Scientist: The target is 6-carboxy-5,6,7,8-tetrahydropterin synthase from a Deltaproteobacteria bacterium. The site is an exposed strand with neighboring loops and a helix.

Target sequence: MPVSNEQGGKKVVKGWGVRVCLEFSAAHHIRGYDGDCSRPHGHNFKLEVEATVPTLNKIGIALDFKDLKKMTKALIDRFDHQDLNTVAPFTDINPTAETLAQYFFEELERQVAANTATANMTLKRISVWENERSAATYGQV

Starting minibinder, 72 residues: EKRYTFEFEVDGIPWEFDFDVDDDLEEETTHEFEFEWVDEDGDTYTFTFIFKTDENGEILEVEIFIEVKEKQ

A model of the two together, with the target as the first chain:
């Protein structure tokens, strides 16, 4: 038996928080009606992928960060060293930190659930950093 | 005086972490433990264990975070 819950207080056995951090470099610009004059410019984007694993017994939980990283790298490789505005879906959608976070989350969520090595994980949130101080987060807070 | 053991596997590698958490505190406190390991590819794994205690010093919850940063 795992450590028992004790009387006299609330005992919460938390699940596992897992995070993979990756980077890619890309250019983008924002299209707009009001004459947005933003020229294409580049960022070293930082991607933080956070997932949870349900509470399990004290034995036998297996976490596969290499497959999670591999799936994530495959997604970002499409955009690395590219002009985001030229790569689907950002040919039609403005490539902001927010839309990138949503796209990566929705795409990666499907892949994590479908891969046996990562199916015990539930994707929680993705954060996309344009620089050290600016990020957008999509998913659960 | 209290010992908690956590066993799990990360990327095929079995890990065992044992903790003695001091529970002499009479108020809720947080105890944090951090361990770093670098794998064969140069990626850095950070294991963080956060224990919260109640007003009697008993463990209320344990949070475990594992972060992997790709080598520079």
């Amino acid at each position: 038996m795992p450590v028992s819950n004790e009387q006299g207080g609330k005992k919460v056995v938390k699940g596992w928080g897992v995070r993979v951090c990756l980077e890619f470099s890309a250019a983008h610009h924002i299209r707009g009606y009001d004459g947005d004059c933003s020229r294409p410019h580049g960022h070293n984007f930082k991607l933080e992928v956070e997932a949870t694993v349900p509470t399990l017994n004290k034995i036998g939980i297996a976490l596969d960060f290499k497959d999670l990283k591999k799936m994530t790298k495959a997604l970002i490789d499409r955009f690395d060293h590219q002009d985001l505005n030229t790569v689907a879906p950002f040919t039609d959608i403005n490539p902001t930190a927010e839309t990138l976070a949503q796209y990566f989350f929705e795409e990666l969520e499907r892949q994590v659930a479908a891969n046996t090595a990562t199916a015990n994980m539930t994707l929680k949130r993705i954060s996309v950093w344009e620089n050290e101080r600016s990020a957008a987060t999509y998913g659960q807070v | 005086e209290k010992r908690y053991t956590f066993e799990f596997e990360v990327d095929g590698i079995p890990w065992e972490f044992d903790f003695d958490v001091d529970d002499d505190l009479e108020e809720e406190t947080t105890h944090e433990f951090e361990f770093e390991w670098v794998d064969e590819d140069g990626d850095t794994y950070t294991f963080t264990f956060i224990f919260k205690t109640d007003e009697n010093g008993e463990i209320l919850e344990v949070e475990i975070f594992i972060e992997v940063k790709e080598k520079q």

How do they meet?

Colleague: Binder strand 5 pairs with the target backbone from Gly17 to Cys21, while hydrophobic side chains cover target Trp16 and Phe65. All structures and outcomes here are computed, not measured.

Scientist: The first design has I59Q and E70M. Binder Ile59 grazes target Lys11; Glu70 touches target Leu22 and salt-bridges Lys73.

Colleague: Predicted binding is greatly improved, making this the running best. The pose shifts, and Met70 lies against target Val20, Leu22, Lys69 and Lys73, with a backbone bond to Cys21. Gln59 remains peripheral, so nonpolar packing by Met70 is the likelier cause, though neither mutation is isolated.

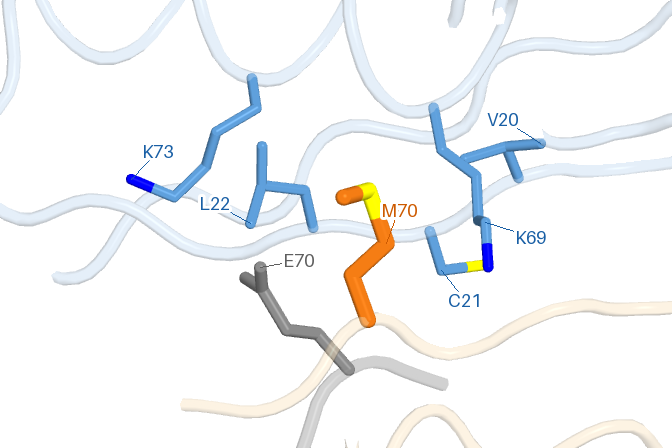
E70M, old side chain gray and new orange, with target Val20, Leu22 and Lys73 in blue. Dashes in these pictures mark polar contacts in a single prediction; the text follows the consensus of the predictions, so the two can differ.

Scientist: What about I64V and I66V? Both isoleucines contact target Trp16, and Ile66 also meets target Phe65.

Colleague: The modelled interface deteriorates. Those contacts persist, but position 64 loses its backbone bond to target Gly15. Smaller valines may fill the space less well.

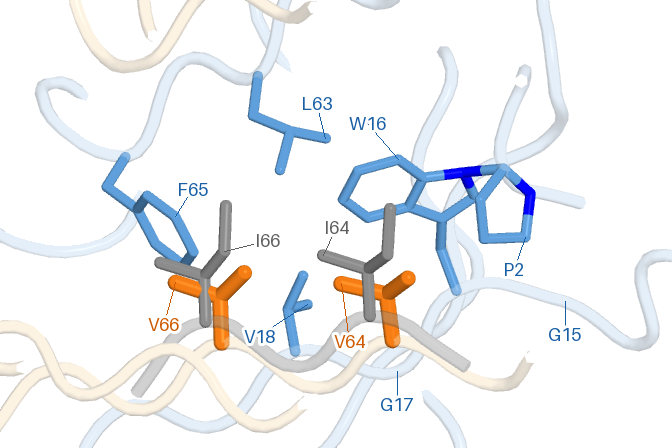
I64V and I66V beside target Gly15, Trp16 and Phe65.

Scientist: And D11E, E58D, I64L and Q72K? Binder Asp11 bonds to target Leu63 and Phe65, Ile64 to Gly15 and Gly17, and Gln72 to Glu23; Glu58 is peripheral.

Colleague: Predicted binding is sharply reduced. Leu64 and Lys72 lose those bonds, and binder Phe8 leaves target Trp16, suggesting a loosened strand pairing.

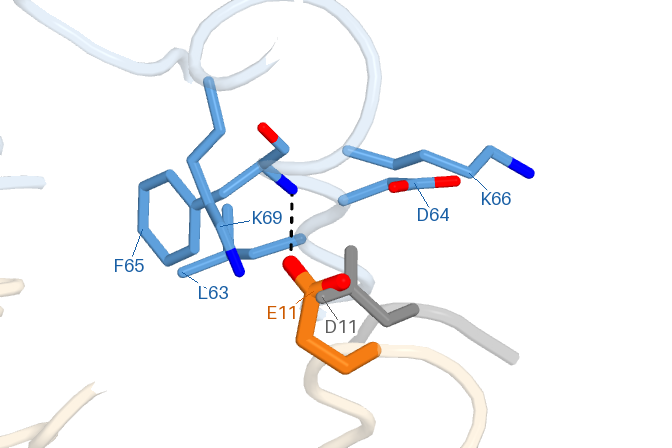
D11E near target Leu63, Asp64 and Phe65.

Scientist: Next come E9V, F65W and V68I. Binder Glu9 pairs with target Ile61 and Leu63, binder Phe65 covers target Gly17, and Val68 touches target Phe65.

Colleague: Predicted binding is essentially unchanged, so the running best stays. Val9 keeps the backbone pairing, Trp65 reaches target Glu50, and Ile68 adds target Val18, Val20 and Lys69. Losses elsewhere may offset this.

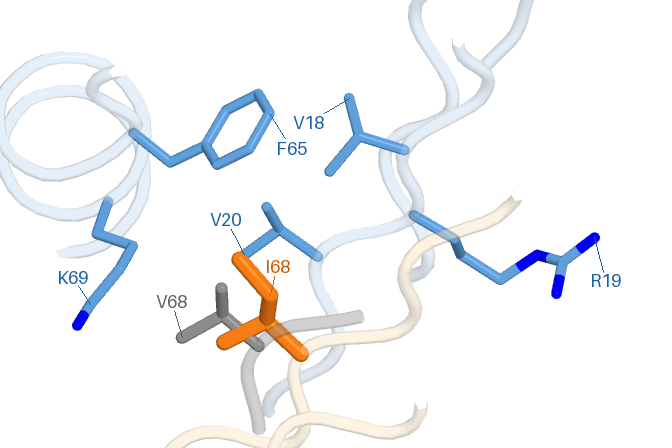
V68I among target Val18, Val20, Phe65 and Lys69.

Scientist: Suppose V68I comes with F6I, F8L and F19V? Of those binder phenylalanines, only Phe8 steadily contacts the target, at Trp16.

Colleague: The set is predicted to be tolerated, without displacing the running best. Leu8 touches target Trp16 and Ile61, and Ile68 again reaches further, but the added contacts bring no clear gain.

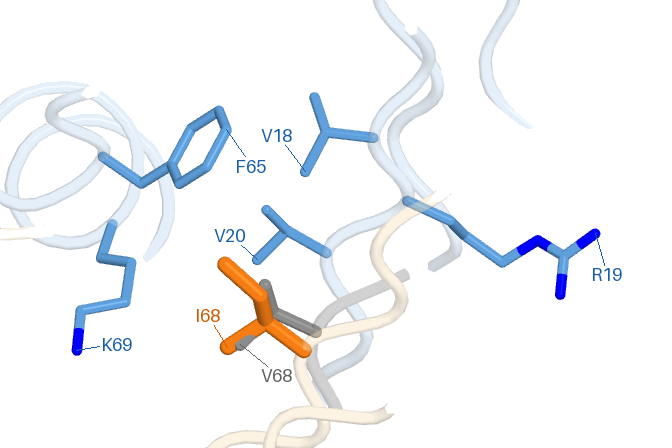
V68I facing target Val18, Val20 and Phe65.

Scientist: What of K2Y and Q72Y? Binder Lys2 has no steady partner, while Gln72 bonds to the backbone of target Glu23.

Colleague: This is expected to be a weaker binder. Tyr72 trades that bond for one to target Asp77 and packing around Ile76. The contacts alone don't explain the decline.

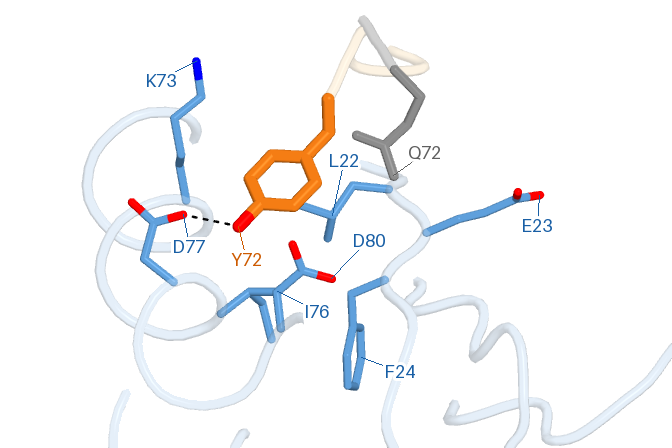
Q72Y near target Glu23, Ile76 and Asp77.

Scientist: Now F8M, E9K, L60M and M70R. On the target, Phe8 meets Trp16, Glu9 pairs with Ile61 and Leu63, Leu60 brushes Val12, and Met70 covers Val20 and Leu22.

Colleague: The calculation strongly disfavors them and finds no reliable binding arrangement. One possible cause is Arg70 bringing positive charge near target Lys69 and Lys73.

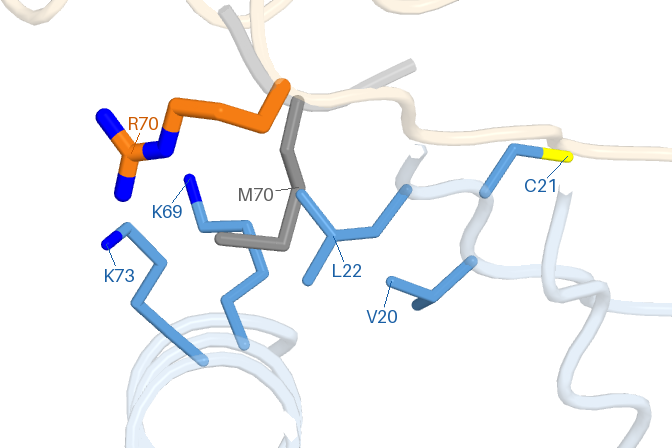
M70R overlaid on the earlier pose, with target Leu22, Lys69 and Lys73.

Scientist: How about Q59N, I64L, I66V and Q72E? Binder Gln59 grazes target Lys11, both isoleucines touch Trp16, and Gln72 bonds to Glu23.

Colleague: Predicted binding is reduced. Leu64 loses the bond to target Gly15, and Val66 leaves Trp16. Glu72 sits near target Glu23 and Asp80, which probably repel it.

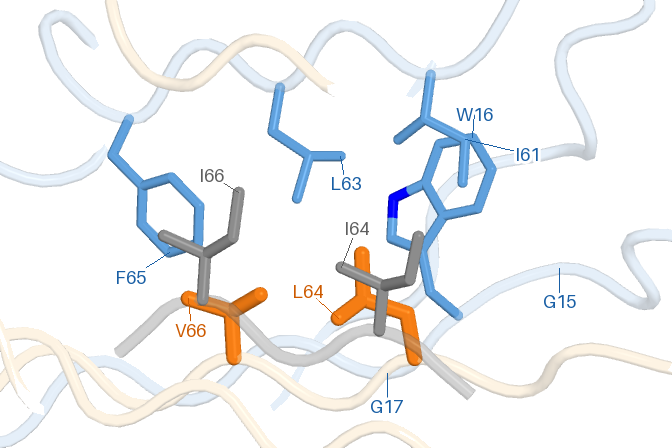
I64L and I66V beside target Trp16, Ile61 and Phe65.

Scientist: And E63N, I64Y, V68D and K69V? Binder Ile64 and Val68 rest on target Trp16 and Phe65 respectively; binder Glu63 and Lys69 hardly engage.

Colleague: They are predicted to be very damaging, leaving no dependable pose. Burying Asp68 against a hydrophobic surface is a plausible cost.

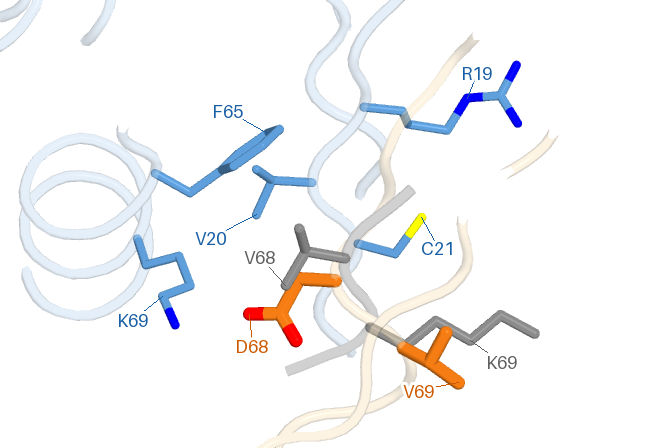
V68D and K69V overlaid on the earlier pose, with target Val20, Cys21 and Phe65.

Scientist: Then Y4F, E58K, E63K and V68M? Of these binder positions, only Val68 engages substantially, pairing with target Arg19 and Cys21.

Colleague: The modelled interface deteriorates badly. Met68 keeps that pairing and touches target Val20, Phe65 and Lys69, so contacts explain little. Replacing acids with lysines near the target's lysine-rich loop may be unfavorable.

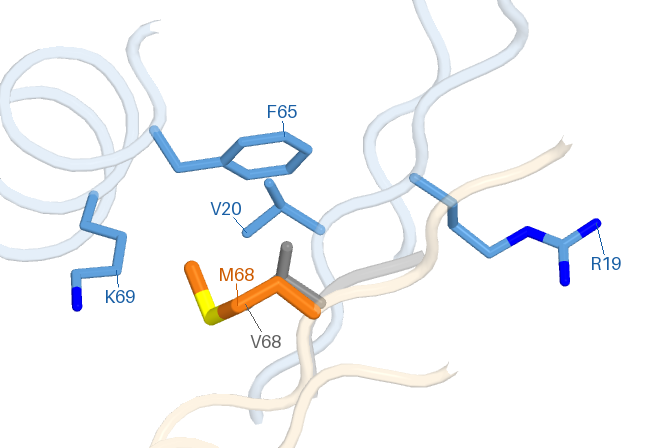
V68M against target Val20, Phe65 and Lys69.

Scientist: What happens with E1G, E9Q, F65W and V68I? Binder Glu1 is free; the others contact target Ala62, Gly17 and Phe65 respectively.

Colleague: Predicted binding is improved, and all four join the running best. Trp65 adds target Val18 and Glu50, and Ile68 adds target Val18 and Lys69. That pair gives no gain alongside E9V, so the difference appears to involve Gln9 or Gly1, although their contacts don't show why.

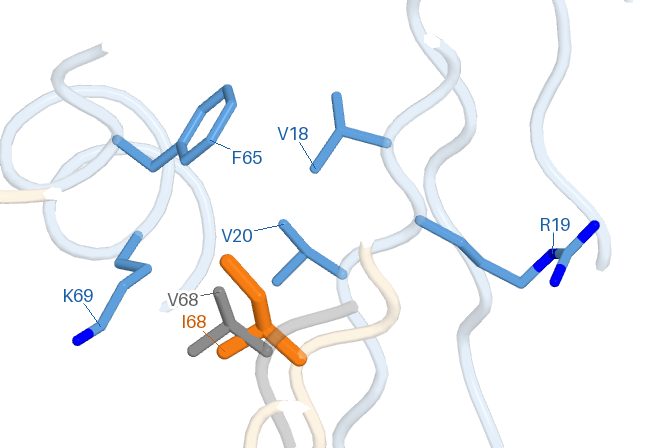
V68I beside target Val18, Phe65 and Lys69.

Scientist: Consider E58P, L60M, E61K and V62A. Binder Glu58 grazes target Lys10, Leu60 and Val62 pair with Val12, and Glu61 and Val62 contact Lys14.

Colleague: The calculation disfavors this design. The pose shifts and Ala62 loses its backbone bonds, while Met60 keeps its own. Alanine's weaker strand preference may contribute.

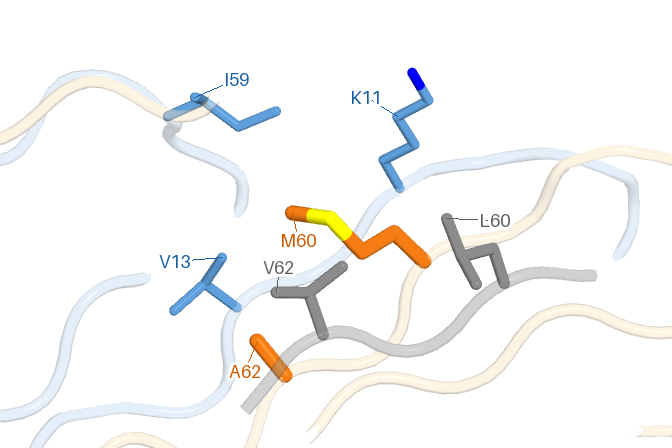
L60M and V62A near target Lys11 and Val13, with the old binder overlaid on the new pose.

Scientist: What about F8L, L25A and I64K? Binder Phe8 and Ile64 both touch target Trp16; Leu25 has no steady contact.

Colleague: The modelled interface improves, and this becomes the running best. Lys64 retains target Trp16 and bonds to the Lys14 backbone, while binder Phe49 also reaches Trp16. Lysine plausibly packs with its carbon stem and bonds with its tip, but the credit may be shared.

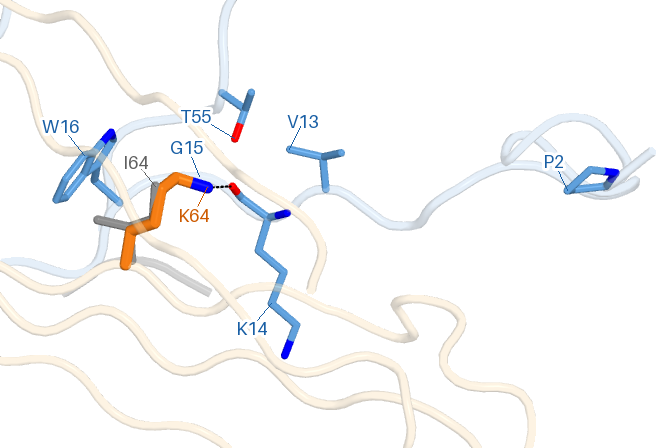
I64K beside target Lys14, Gly15 and Trp16.

Scientist: Next, F49V, E58R and K69W. Binder Phe49 touches target Trp16, Glu58 is free, and binder Lys69 skims target Cys21.

Colleague: A weaker binder is expected. Trp69 gains packing on target Cys21 through Glu23, but Val49 loses Trp16 and Gln72 loses Glu23, which may outweigh it.

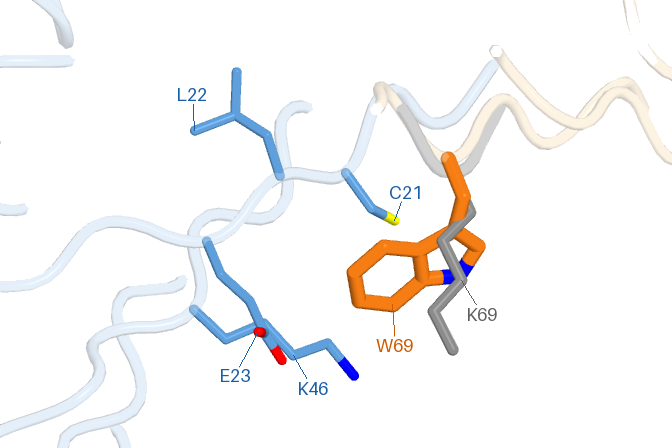
K69W near target Cys21, Leu22, Glu23 and Lys46.

Scientist: And V62K, K64R and E67Y? Binder Val62 brushes target Lys14, Lys64 bonds to it, and Glu67 salt-bridges target Arg19.

Colleague: Predicted binding is greatly reduced, with no trustworthy pose. Removing that bridge while adding positive charge near a basic loop could be responsible.

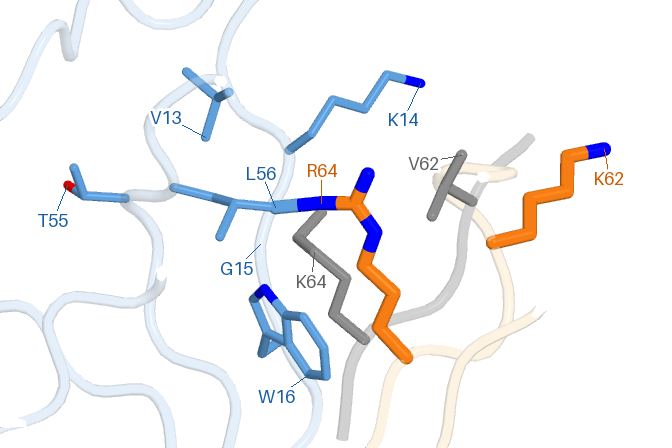
V62K and K64R near target Val13, Lys14 and Trp16.

Scientist: How do L8R, Q9A and D39E fare? Binder Leu8 covers target Trp16 and Ile61, Gln9 touches Ala62, and Asp39 salt-bridges target Lys69.

Colleague: They are predicted to be severely damaging, and the binder's placement becomes uncertain. Charged Arg8 probably suits that hydrophobic patch poorly.

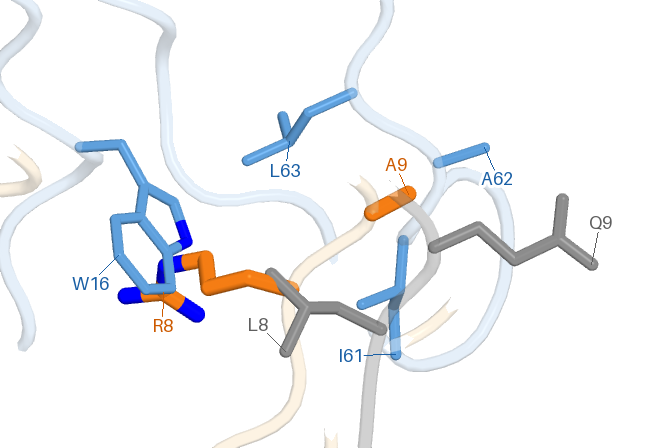
L8R and Q9A overlaid on the earlier pose, with target Trp16, Ile61 and Ala62.

Scientist: Take Q9V, F51L and K64I. Binder Gln9 pairs with target Ile61 and Leu63, Lys64 bonds to Lys14, and Phe51 lacks steady contact.

Colleague: Predicted binding is reduced. Val9 keeps its pairing, and Ile64 exchanges the bond to target Lys14 for one to Gly15. Binder Phe49 and Ile66 both leave target Trp16, perhaps the greater cost.

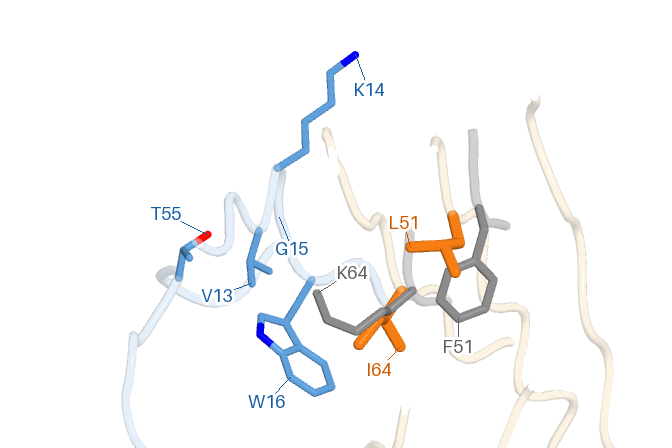
K64I and F51L with target Lys14, Gly15 and Trp16.

Scientist: What of K2E, V10Y, E67R and I68F? Binder Lys2 is free, Val10 and Ile68 touch target Phe65, and Glu67 bridges to Arg19.

Colleague: The design is heavily disfavored by the calculation, with no convincing pose. The aromatics may crowd target Phe65, and Arg67 may repel target Arg19.

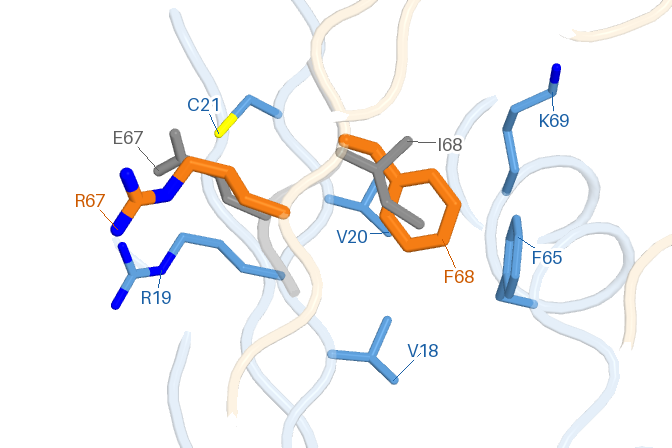
E67R and I68F near target Arg19, Cys21 and Phe65.

Scientist: And K64Y, W65Y, M70E and Q72Y? The old residues contact target Trp16, Glu50, Leu22 and Glu23 respectively.

Colleague: This is expected to be a far weaker binder, and no pose is well supported. Glu70 presumably gives up methionine's nonpolar packing, though the tyrosines may also matter.

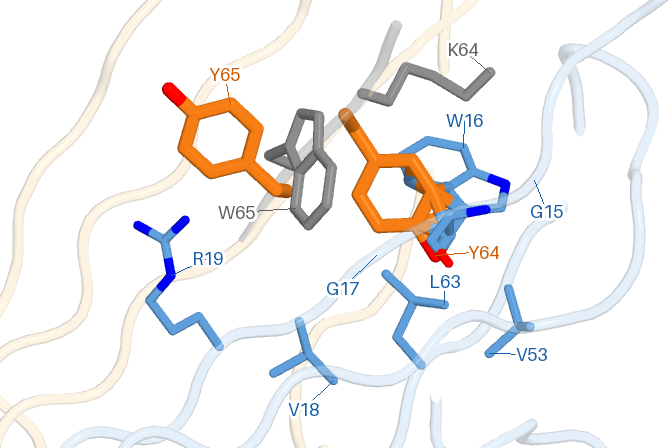
K64Y and W65Y beside target Trp16, Gly17 and Arg19.

Scientist: Which design is best overall?

Colleague: The one combining E1G, F8L, E9Q, L25A, I59Q, I64K, F65W, V68I and E70M. Its predicted binding is greatly improved over the start.

Its sequence: GKRYTFELQVDGIPWEFDFDVDDDAEEETTHEFEFEWVDEDGDTYTFTFIFKTDENGEQLEVEKWIEIKMKQ

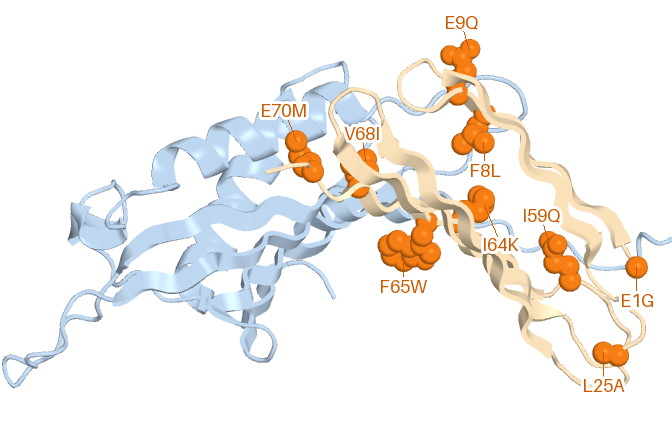
The final complex, target pale blue and binder pale orange, with side chains that differ from the start as orange spheres.

Scientist: So what does this target want from a binder?

Colleague: The predictions favor backbone pairing from binder positions 64, 66, 68 and 70 to target Gly17, Arg19 and Cys21, and from positions 9 and 11 to target Ile61 and Leu63. Around that, they favor hydrophobic cover: binder Leu8, Phe49 and Ile66 on target Trp16, binder Val10 and valine or isoleucine at 68 on target Phe65, and Met70 on target Val20 and Leu22.

The favored polar contacts are binder Glu67 with target Arg19, binder Asp39 and Asp43 with target Lys69, and binder Lys64 and Gln72 with the target backbone. Because mutations come in groups, individual preferences are inferences, but the predictions argue against charge at 8, 68, 70 or 72, aromatics at 10 or 68, smaller side chains at 49 or 66, and extra positive charge across 58 to 63.